Target, protein-tyrosine-phosphatase: MFQKILVVCTGNICRSPVGAAFLTSHLPGRAIASAGLAACIGRPVDPAARSLAERDGLRVDDHLARQLTPELVHNHQLILVMGRAQRDGVVQMVPESWGKTMLFGKWLGDCEIEDPYRQSVEVFARTHEQLKAAATAWAARLE

Starting antibody Fv: VH: QVQLQESGPGLVAPSQSLSITCTVSGFSLTSYGVNWVRQPPGKGLEWLGMIIFQGSTEYNSALKSRLSISKDNSKSQVFLKMNSLHTDDTARYYCAREDFYILDYWGQGTTVTVSS VL: DIVLTQSPASLSASVGETVTITCRASGNIGIFLAWYQQKQGKSPQLLVYYADELADGVPSRFSGSGSGTQYSLKINSLQPDDFGSYYCQHGLKITTFGGGTKLEIK

Backbone model:
């Protein structure tokens, strides 16, 4: 049973903080965190992503974007990424992580979750629903 | 304190290239994007393009073939280049900090006149 | 690309009056509409963001409203310092400005 889970996207402002918040809502008592491969360091969740998260009762107000480090990868038992390029990035940083680095969309037919940053409000909504569904599917398998 | 300051050539001949430097302070280019906006005399605001914190760029589609935006994070500088100038490129050129889809701090602008 | 249609293009009003400037988007932009004030010879300044949030230092007689495709800037009790130009802006995919409204105080 995985107790320490890290959700990773590129900027750590649109996808991974919301994915981590959804997982936390399903799996209370687990250590669930997020980081970015090229993070917008110190910045909060994107206001379009935050608005959608709040409608689903998630609290993301305290999030500050942070850079993914090898130490973060080593300190988590499961690494969840938004797409194959991010999986490759994590494995390139920490080669021994290949066995614990999986797609957040794995249980949705290996769906890659689109980066909504700077896209239309419809793209943000679609990404949000993907994160919600993916987190639900992961939680069912991690219980 | 957040500040942006544009530095440009003032006068440029038609068909030549324009280069403007935006020097920023009080924030990091790794955390905020920068947009370029121009204003012809007596006219409205026209967006030229932007560079986001990650380094990706977007351009005004009507001007895209003539524009290039780049940055040097360590020098706190953003660069605008515009090729093949016309006299109707005469304008005041601004750089502005972008904070999640809004332009919250603007430079004073630099006037560029394109004339023979 | 989103087009912002701003109206009116020009407006004259007396000190103490209330005026409303409108901005219509060609597609849904949610709350992501900002308003800027530009006084003669000066840089634009952020006035309202995310449709209805006042920027720091902006007097409460300014207010923004709207969502989706229809937005308004309201200025209560006009002061002499309020004359100038006003622009709406949206910046999700690219940045787009409205055509501007020139406000002249009688």
């Amino acid at each position: 049973m995985f107790q320490k889970i890290l959700v990773v996207c590129t900027g750590n402002i649109c996808r991974s903080p919301v994915g981590a918040a959804f997982l936390t809502s399903h799996l209370p008592g687990r250590a669930i965190a997020s980081a970015g491969l090229a993070a917008c360091i110190g910045r909060p969740v994107d206001p379009a992503a935050r608005s959608l998260a709040e409608r689903d009762g998630l609290r993301v107000d305290d999030h500050l974007a942070r850079q993914l480090t090898p130490e973060l990868v080593h300190n988590h038992q499961l690494i969840l990424v938004m797409g194959r390029a991010q999986r490759d990035g994590v494995v390139q940083m920490v080669p021994e992580s290949w066995g614990k680095t999986m797609l957040f969309g794995k249980w949705l037919g290996d769906c890659e979750i689109e980066d909504p940053y700077r896209q239309s409000v419809e793209v943000f909504a679609r990404t949000h629903e993907q994160l919600k569904a993916a987190a639900t599917a992961w939680a069912a398998r991690l219980e | 304190q957040v500040q942006l300051q544009e530095s440009g050539p003032g006068l440029v001949a038609p068909s030549q290239s324009l280069s403007i430097t935006c020097t920023v302070s009080g924030f990091s280019l790794t955390s905020y994007g920068v947009n370029w906006v121009r204003q012809p005399p007596g006219k409205g605001l026209e967006w030229l393009g932007m560079i986001i914190f990650q380094g990706s760029t977007e351009y005004n589609s009507a001007l895209k073939s003539r524009l290039s935006i780049s940055k040097d994070n360590s020098k706190s500088q953003v660069f605008l280049k515009m090729n093949s100038l016309h006299t109707d490129d005469t304008a005041r050129y601004y750089c502005a900090r972008e904070d999640f889809y809004i332009l919250d701090y603007w430079g004073q602008g630099t006037t560029v006149t394109v004339s023979s | 690309d989103i087009v912002l249609t701003q109206s009116p293009a020009s407006l004259s009003a007396s000190v103490g009056e209330t005026v409303t400037i409108t901005c219509r988007a060609s597609g849904n932009i949610g709350i992501f509409l900002a308003w800027y004030q530009q006084k003669q010879g000066k840089s634009p300044q952020l006035l309202v963001y995310y449709a209805d949030e006042l920027a720091d230092g902006v007097p409460s007689r300014f207010s923004g409203s709207g969502s989706g495709t229809q937005y308004s800037l309201k200025i209560n009790s006009l002061q002499p310092d309020d004359f100038g130009s006003y622009y709406c802006q949206h910046g999700l995919k690219i940045t787009t400005f409205g055509g501007g409204t020139k406000l002249e105080i009688k």

All structures and binding effects here are computational predictions, and none is an experimental measurement.

## Variant 1

The substitutions are H:p.Asp99Arg and H:p.Phe100Met (H: and L: mark the sequentially numbered heavy and light chains; target residues have no prefix). In CDR-H3, H:Asp99 forms a salt bridge with Arg43, while H:Phe100 lies against Ile13, Arg43, Pro44, Asp46 and Pro47.

Predicted binding verdict: greatly worsened. The variant cannot be placed reliably on the target. Repulsion between arginines and loss of the ring are both plausible causes. The starting design remains the parent.

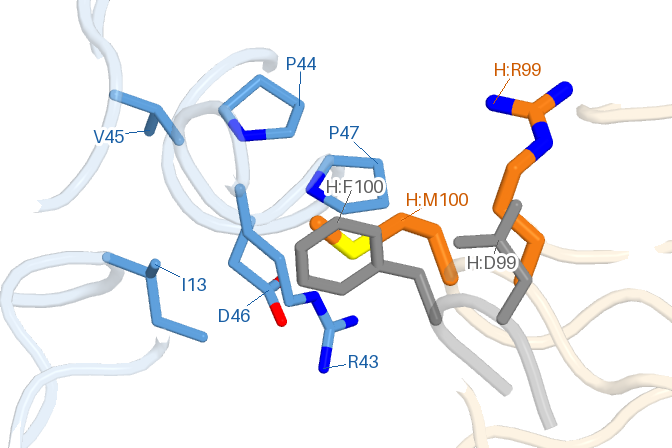
H:p.Asp99Arg and H:p.Phe100Met near Arg43 and Pro47, with old side chains gray, new ones orange and target residues blue. In every panel, a dashed line is a polar contact in that particular model; only those that persist from model to model count as bonds in the text.

## Variant 2

H:p.Ile52Ser and H:p.Gln54Tyr alter CDR-H2. H:Ile52 rests on Tyr117, and H:Gln54 only grazes Thr10, Gly11 and Ala38.

Computed consequence: strengthened binding. H:Ser52 scarcely reaches Tyr117, but H:Tyr54 covers it and Thr10 and hydrogen-bonds to Asp115. H:Phe53 also gains Gly11. The tyrosine probably more than replaces the lost packing, though neither substitution is tested alone. Both carry forward into the new parent.

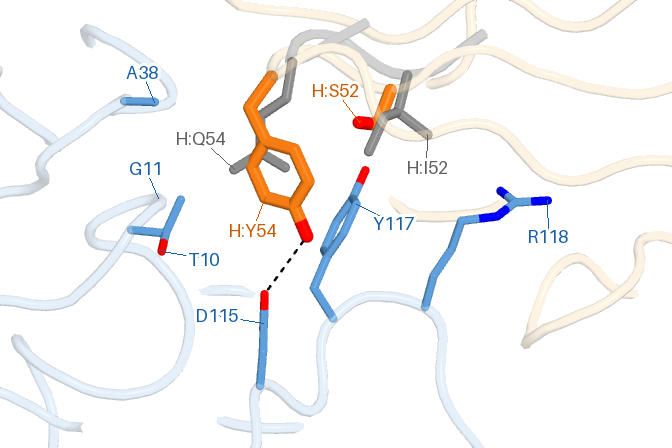
H:p.Ile52Ser and H:p.Gln54Tyr with Thr10, Asp115 and Tyr117.

## Variant 3

H:p.Phe100Leu replaces the ring lying on Arg43, Pro44, Asp46 and Pro47. H:p.Ile102Thr changes a residue with no lasting target contact.

This variant is predicted to bind far more loosely than the parent. H:Leu100 keeps only Pro47, H:Thr102 adds no contact, and H:Ser31 stops packing against Arg43. Leucine seems unable to cover the same surface as a flat ring.

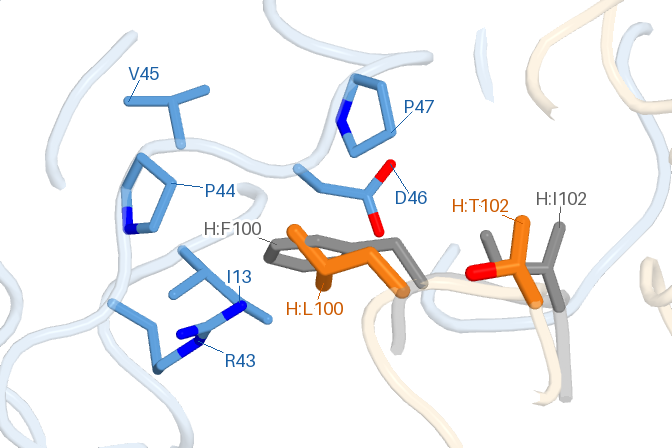
H:p.Phe100Leu and H:p.Ile102Thr with the Arg43–Pro47 stretch.

## Variant 4

H:p.Phe100Ile replaces the same ring, together with H:p.Tyr101Val. H:Tyr101 contacts Asp46, Tyr117 and Arg118, hydrogen-bonding to Asp46 and the Arg118 backbone.

Carrying both, the binder is expected to bind far worse than the parent. No dependable pose emerges. These branched aliphatic side chains presumably replace neither the aromatic surfaces nor the hydroxyl.

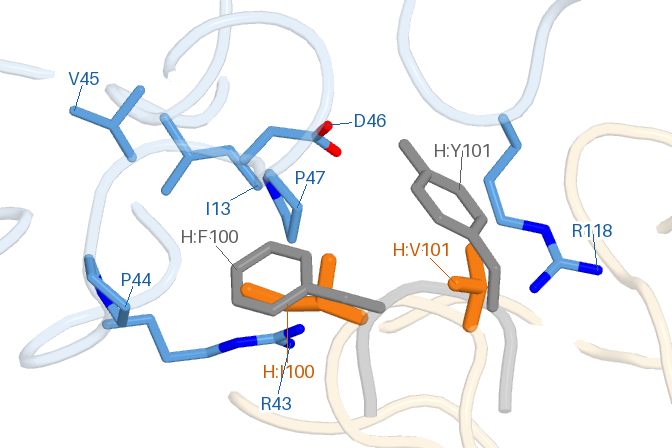
H:p.Phe100Ile and H:p.Tyr101Val with Arg43, Asp46 and Arg118.

## Variant 5

H:p.Phe100Leu returns at the Arg43–Pro47 stretch, alongside L:p.Phe32Tyr. L:Phe32 touches Pro47, Ala48 and Val121.

Of the two designs, the better predicted binder is the parent, by far. L:Tyr32 adds hydrogen bonds to Asp46 and the Ala48 backbone, but H:Leu100 merely brushes the target and H:Ser31 loses Ile41 and Arg43. The leucine, shared with variant 3, is the likelier cause.

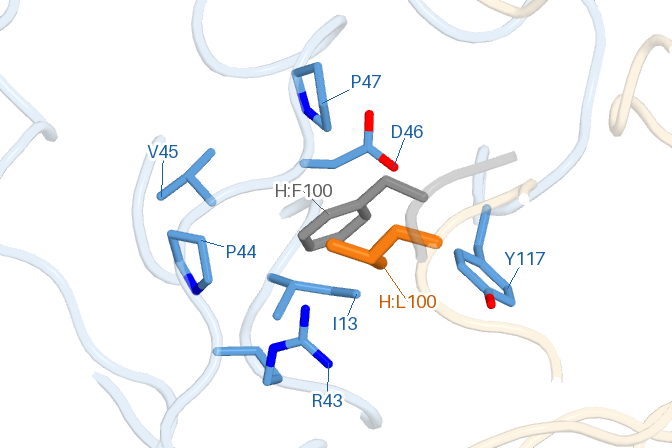
H:p.Phe100Leu with Ile13, Arg43, Pro47 and Tyr117.

## Variant 6

H:p.Thr30Val changes a residue skimming Ala39, Cys40 and Ile41. H:p.Phe53Val changes one set against Gly11, Ile13, Ala39, Cys40 and Tyr117.

The modelled verdict is sharply reduced binding. H:Val30 has no stable contact, and H:Val53 hardly reaches Cys40 and Tyr117. The hydrogen bonds from H:Ser31 and H:Tyr54 also disappear, suggesting that the ring helps seat its neighbours.

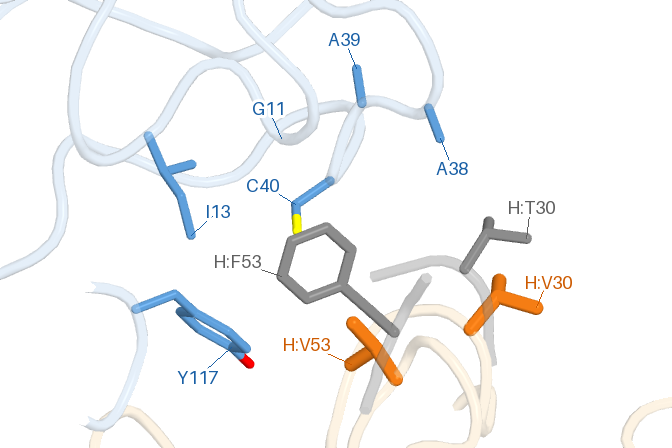
H:p.Thr30Val and H:p.Phe53Val with Ala39, Cys40 and Tyr117.

## Variant 7

H:p.Tyr54Phe removes the hydroxyl bonded to Asp115. L:p.Leu92Glu replaces a residue lightly touching Arg118, Gln119 and Val121.

Predicted consequence: weakened binding. H:Phe54 retains Tyr117 but loses Asp115 and Thr10. L:Glu92 meets Ser120 and bonds to Arg118 through its backbone, while L:Gly91 and L:Lys93 each lose such a bond. The hydroxyl probably matters, although the light-chain rearrangement may contribute.

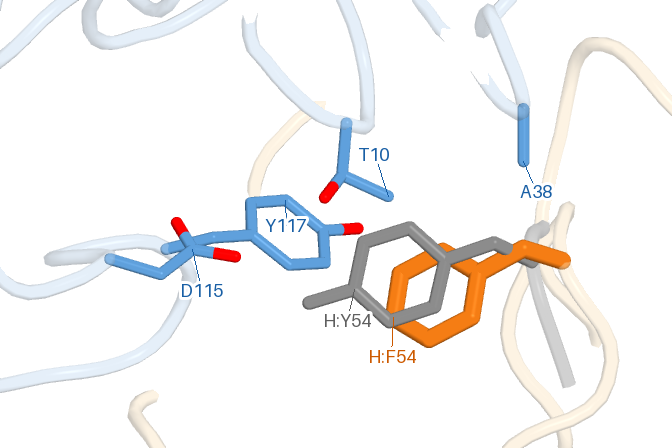
H:p.Tyr54Phe with Thr10, Asp115 and Tyr117.

## Variant 8

H:p.Ser31Tyr is paired with L:p.Lys93Asn. H:Ser31 hydrogen-bonds to the Ile41 backbone and touches Arg43; L:Lys93 holds Arg118 through its own backbone.

The model has this variant binding more loosely than the parent. H:Tyr31 trades the Ile41 bond for a backbone bond to Arg43, H:Tyr32 loses its Arg43 bond, and H:Phe53 loses Gly11 and Ala39. L:Asn93 keeps the backbone pairing with Arg118. Extra bulk at H:31 may displace neighbouring residues.

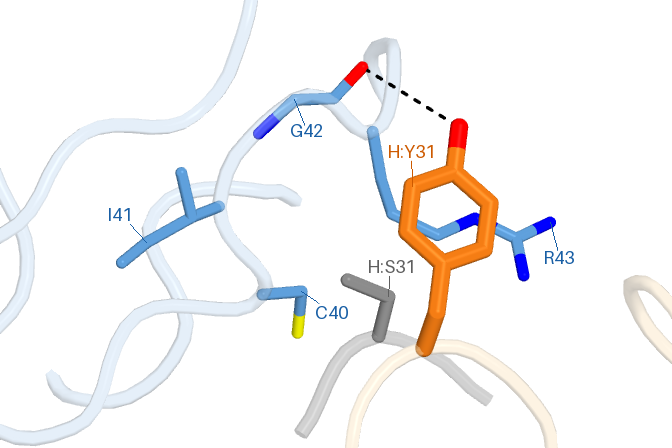
H:p.Ser31Tyr with Ile41 and Arg43.

## Variant 9

H:p.Glu98Asp shortens an acid salt-bridged to Arg118. L:p.Ile94Asn changes a residue without persistent target contact.

Carrying these, the binder is predicted to bind better than the parent. H:Asp98 keeps the bridge, and H:Glu58 now also bridges to Arg118, while L:Phe32 loses Val121. L:Asn94 stays disengaged. Arg118 may fit better between the acids, but either substitution could be responsible. Both join the parent.

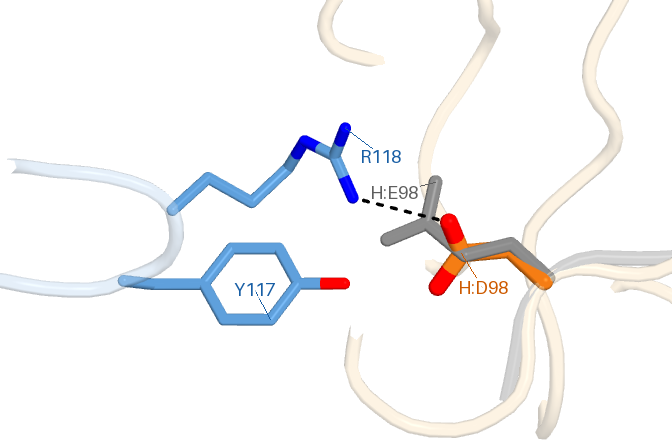
H:p.Glu98Asp with Tyr117 and Arg118.

## Variant 10

H:p.Tyr101His alters the ring spanning Asp46, Tyr117 and Arg118. L:p.Asn28Met alters a contact with Val121.

Computed binding verdict: much worsened. H:His101 still bonds to Asp46 but loses Tyr117 and the bond to the Arg118 backbone. The H:Glu58 bridge goes too, and L:Met28 only skims Val121 and Glu122. Histidine is probably too short to link both sides of the site.

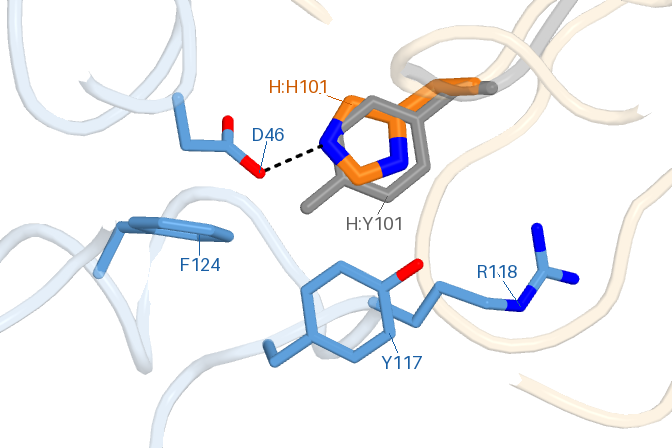
H:p.Tyr101His with Asp46, Tyr117 and Arg118.

## Variant 11

L:p.Gly30Asp and L:p.Phe32Tyr lie in CDR-L1, where L:Gly30 grazes Val121 and L:Phe32 covers Pro47 and Ala48.

Expected consequence: roughly preserved binding, and the parent stays. L:Tyr32 keeps that packing and hydrogen-bonds to both residues' backbones; L:Asp30 just reaches Arg55 and Val121. The new bonds may only repay the cost of shedding water. This tolerance further implicates the leucine in variant 5.

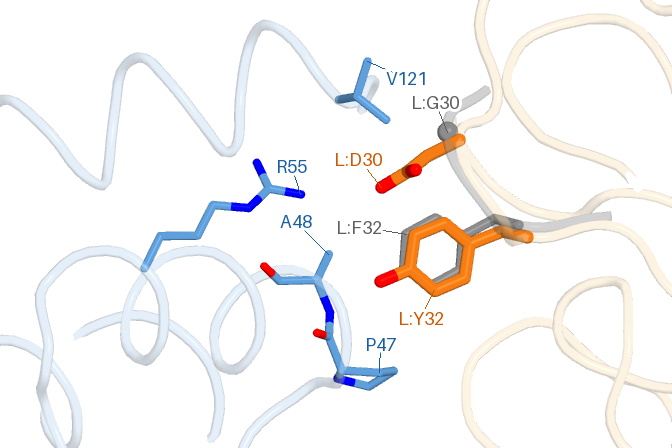
L:p.Gly30Asp and L:p.Phe32Tyr with Pro47, Ala48, Arg55 and Val121.

## Variant 12

H:p.Asn35Asp changes a residue with no regular target partner, and L:p.Asn28Lys one resting on Val121.

Between parent and variant, neither is the clearly better predicted binder, so the parent is retained. H:Asp35 finds no partner, and L:Lys28 eases off Val121. Added packing by H:Phe100, L:Phe32 and L:Leu92 may compensate, or the L:28 contact may simply matter little.

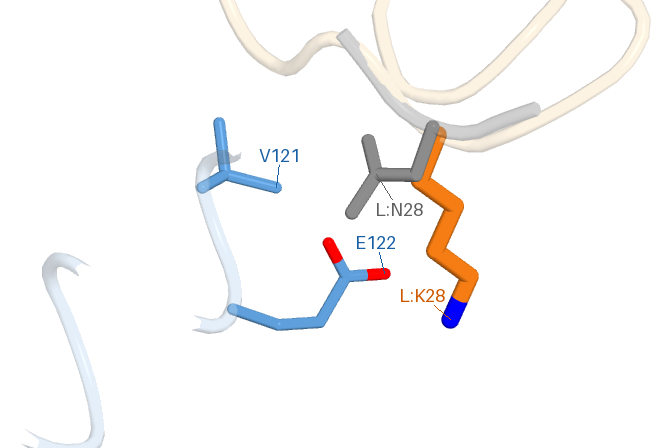
L:p.Asn28Lys with Val121 and Glu122.

## Variant 13

H:p.Ser31Lys replaces the serine contacting Ile41 and Arg43, and L:p.Asn28Tyr the asparagine on Val121.

The predicted verdict is reduced binding. L:Tyr28 maintains its contact. H:Lys31 bonds to Arg43 through its backbone but gives up Ile41, and H:Phe53 loses Ala39. The resemblance to variant 8 suggests that H:31 needs a small residue.

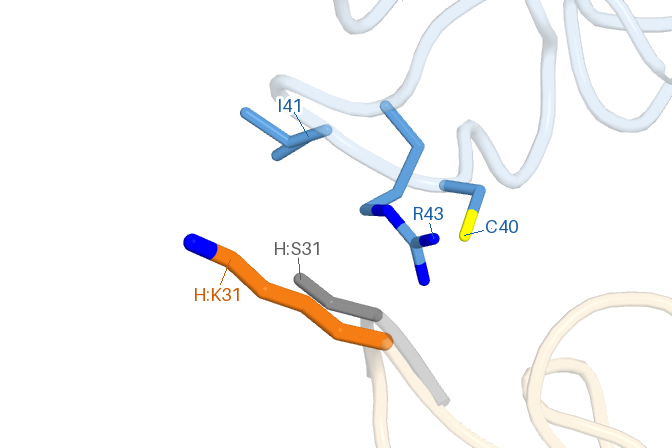
H:p.Ser31Lys with Cys40, Ile41 and Arg43.

## Variant 14

H:p.Tyr101Arg replaces the link between Asp46 and Arg118. L:p.Tyr50Trp enlarges a ring lying on Pro47.

With this pair, modelled binding is far looser. Both residues land elsewhere on the target: H:Arg101 on Trp98 and Gly99, and L:Trp50 on Met102, Trp107 and Trp138. Positive charge beside Arg118, or crowding at Pro47, may disfavor the original pose.

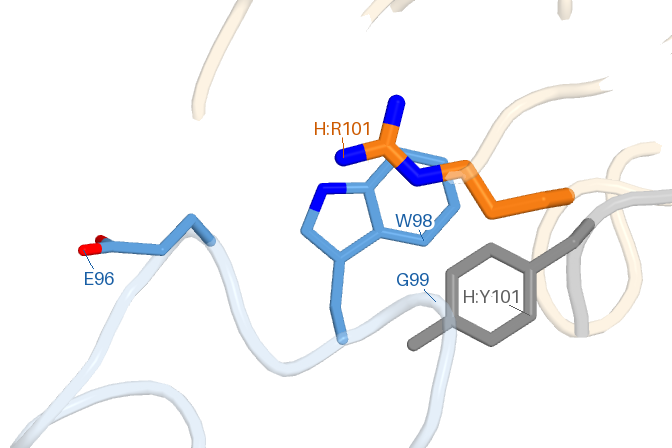
H:p.Tyr101Arg with target Glu96, Trp98 and Gly99, the parent overlaid on the new pose.

## Variant 15

H:p.Tyr32Arg replaces a hydrogen-bond partner of Arg43. H:p.Phe53Gly removes the ring among Gly11, Ile13, Ala39, Cys40 and Tyr117.

Carrying them, the binder is computed to bind much worse than the parent. H:Arg32 puts like charge beside Arg43, H:Gly53 holds no contact, and H:Ser31 loses its Ile41 bond. Repulsion and lost packing probably both contribute.

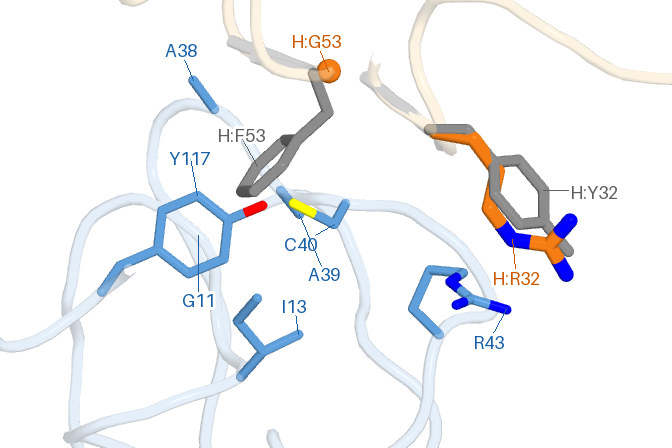
H:p.Tyr32Arg and H:p.Phe53Gly with Cys40, Arg43 and Tyr117.

## Variant 16

L:p.Phe32Leu and L:p.Tyr50Gly replace rings that both touch Pro47; L:Phe32 also meets Ala48.

Of the two designs, the parent is the better predicted binder. L:Leu32 only brushes Ala48, and L:Gly50 is disengaged. Uncovering Pro47 is the likely cost, since proline stacks well against aromatic faces.

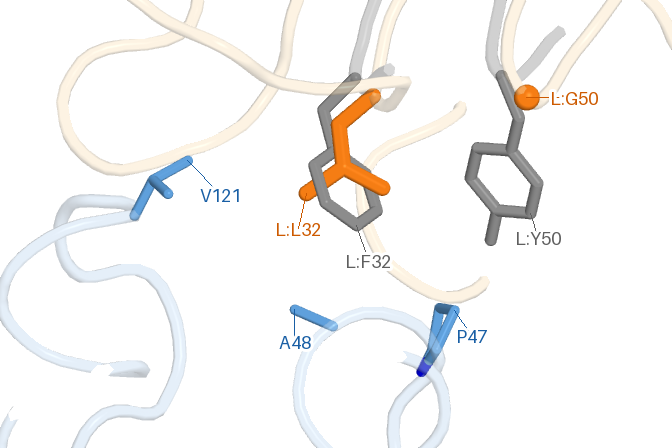
L:p.Phe32Leu and L:p.Tyr50Gly with Pro47, Ala48 and Val121.

## Resulting design

The best design is variant 9, predicted to bind far better than the start, with a confidently modelled interface. It carries H:p.Ile52Ser, H:p.Gln54Tyr, H:p.Glu98Asp and L:p.Ile94Asn.

Final sequence: VH: QVQLQESGPGLVAPSQSLSITCTVSGFSLTSYGVNWVRQPPGKGLEWLGMISFYGSTEYNSALKSRLSISKDNSKSQVFLKMNSLHTDDTARYYCARDDFYILDYWGQGTTVTVSS VL: DIVLTQSPASLSASVGETVTITCRASGNIGIFLAWYQQKQGKSPQLLVYYADELADGVPSRFSGSGSGTQYSLKINSLQPDDFGSYYCQHGLKNTTFGGGTKLEIK

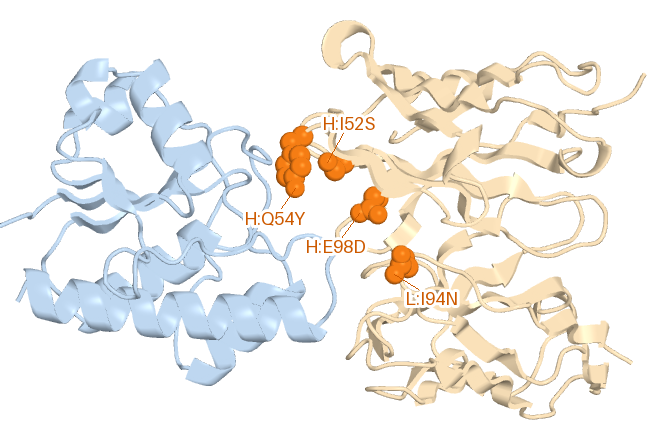
The final complex, with the target pale blue, the binder pale orange and side chains that differ from the start as orange spheres.

Because substitutions come in pairs, preferences at single positions are inferences. The predictions favor an aromatic core: H:Phe53 against Ala39, Cys40 and Tyr117, H:Phe100 along Arg43–Pro47, and rings at L:32 and L:50 over Pro47. Tyrosine suits H:54 and H:101, where it both packs and hydrogen-bonds, to Asp115 and Asp46 respectively. Acids are favored opposite the target's arginines, with H:Asp99 at Arg43 and H:Asp98 and H:Glu58 at Arg118. A small hydrogen-bonding serine suits H:31.

L:28 and L:30 appear more permissive, and L:32 accepts phenylalanine or tyrosine. The predictions disfavor shrinking the core rings, enlarging H:31, and placing positive side chains against Arg43 or Arg118.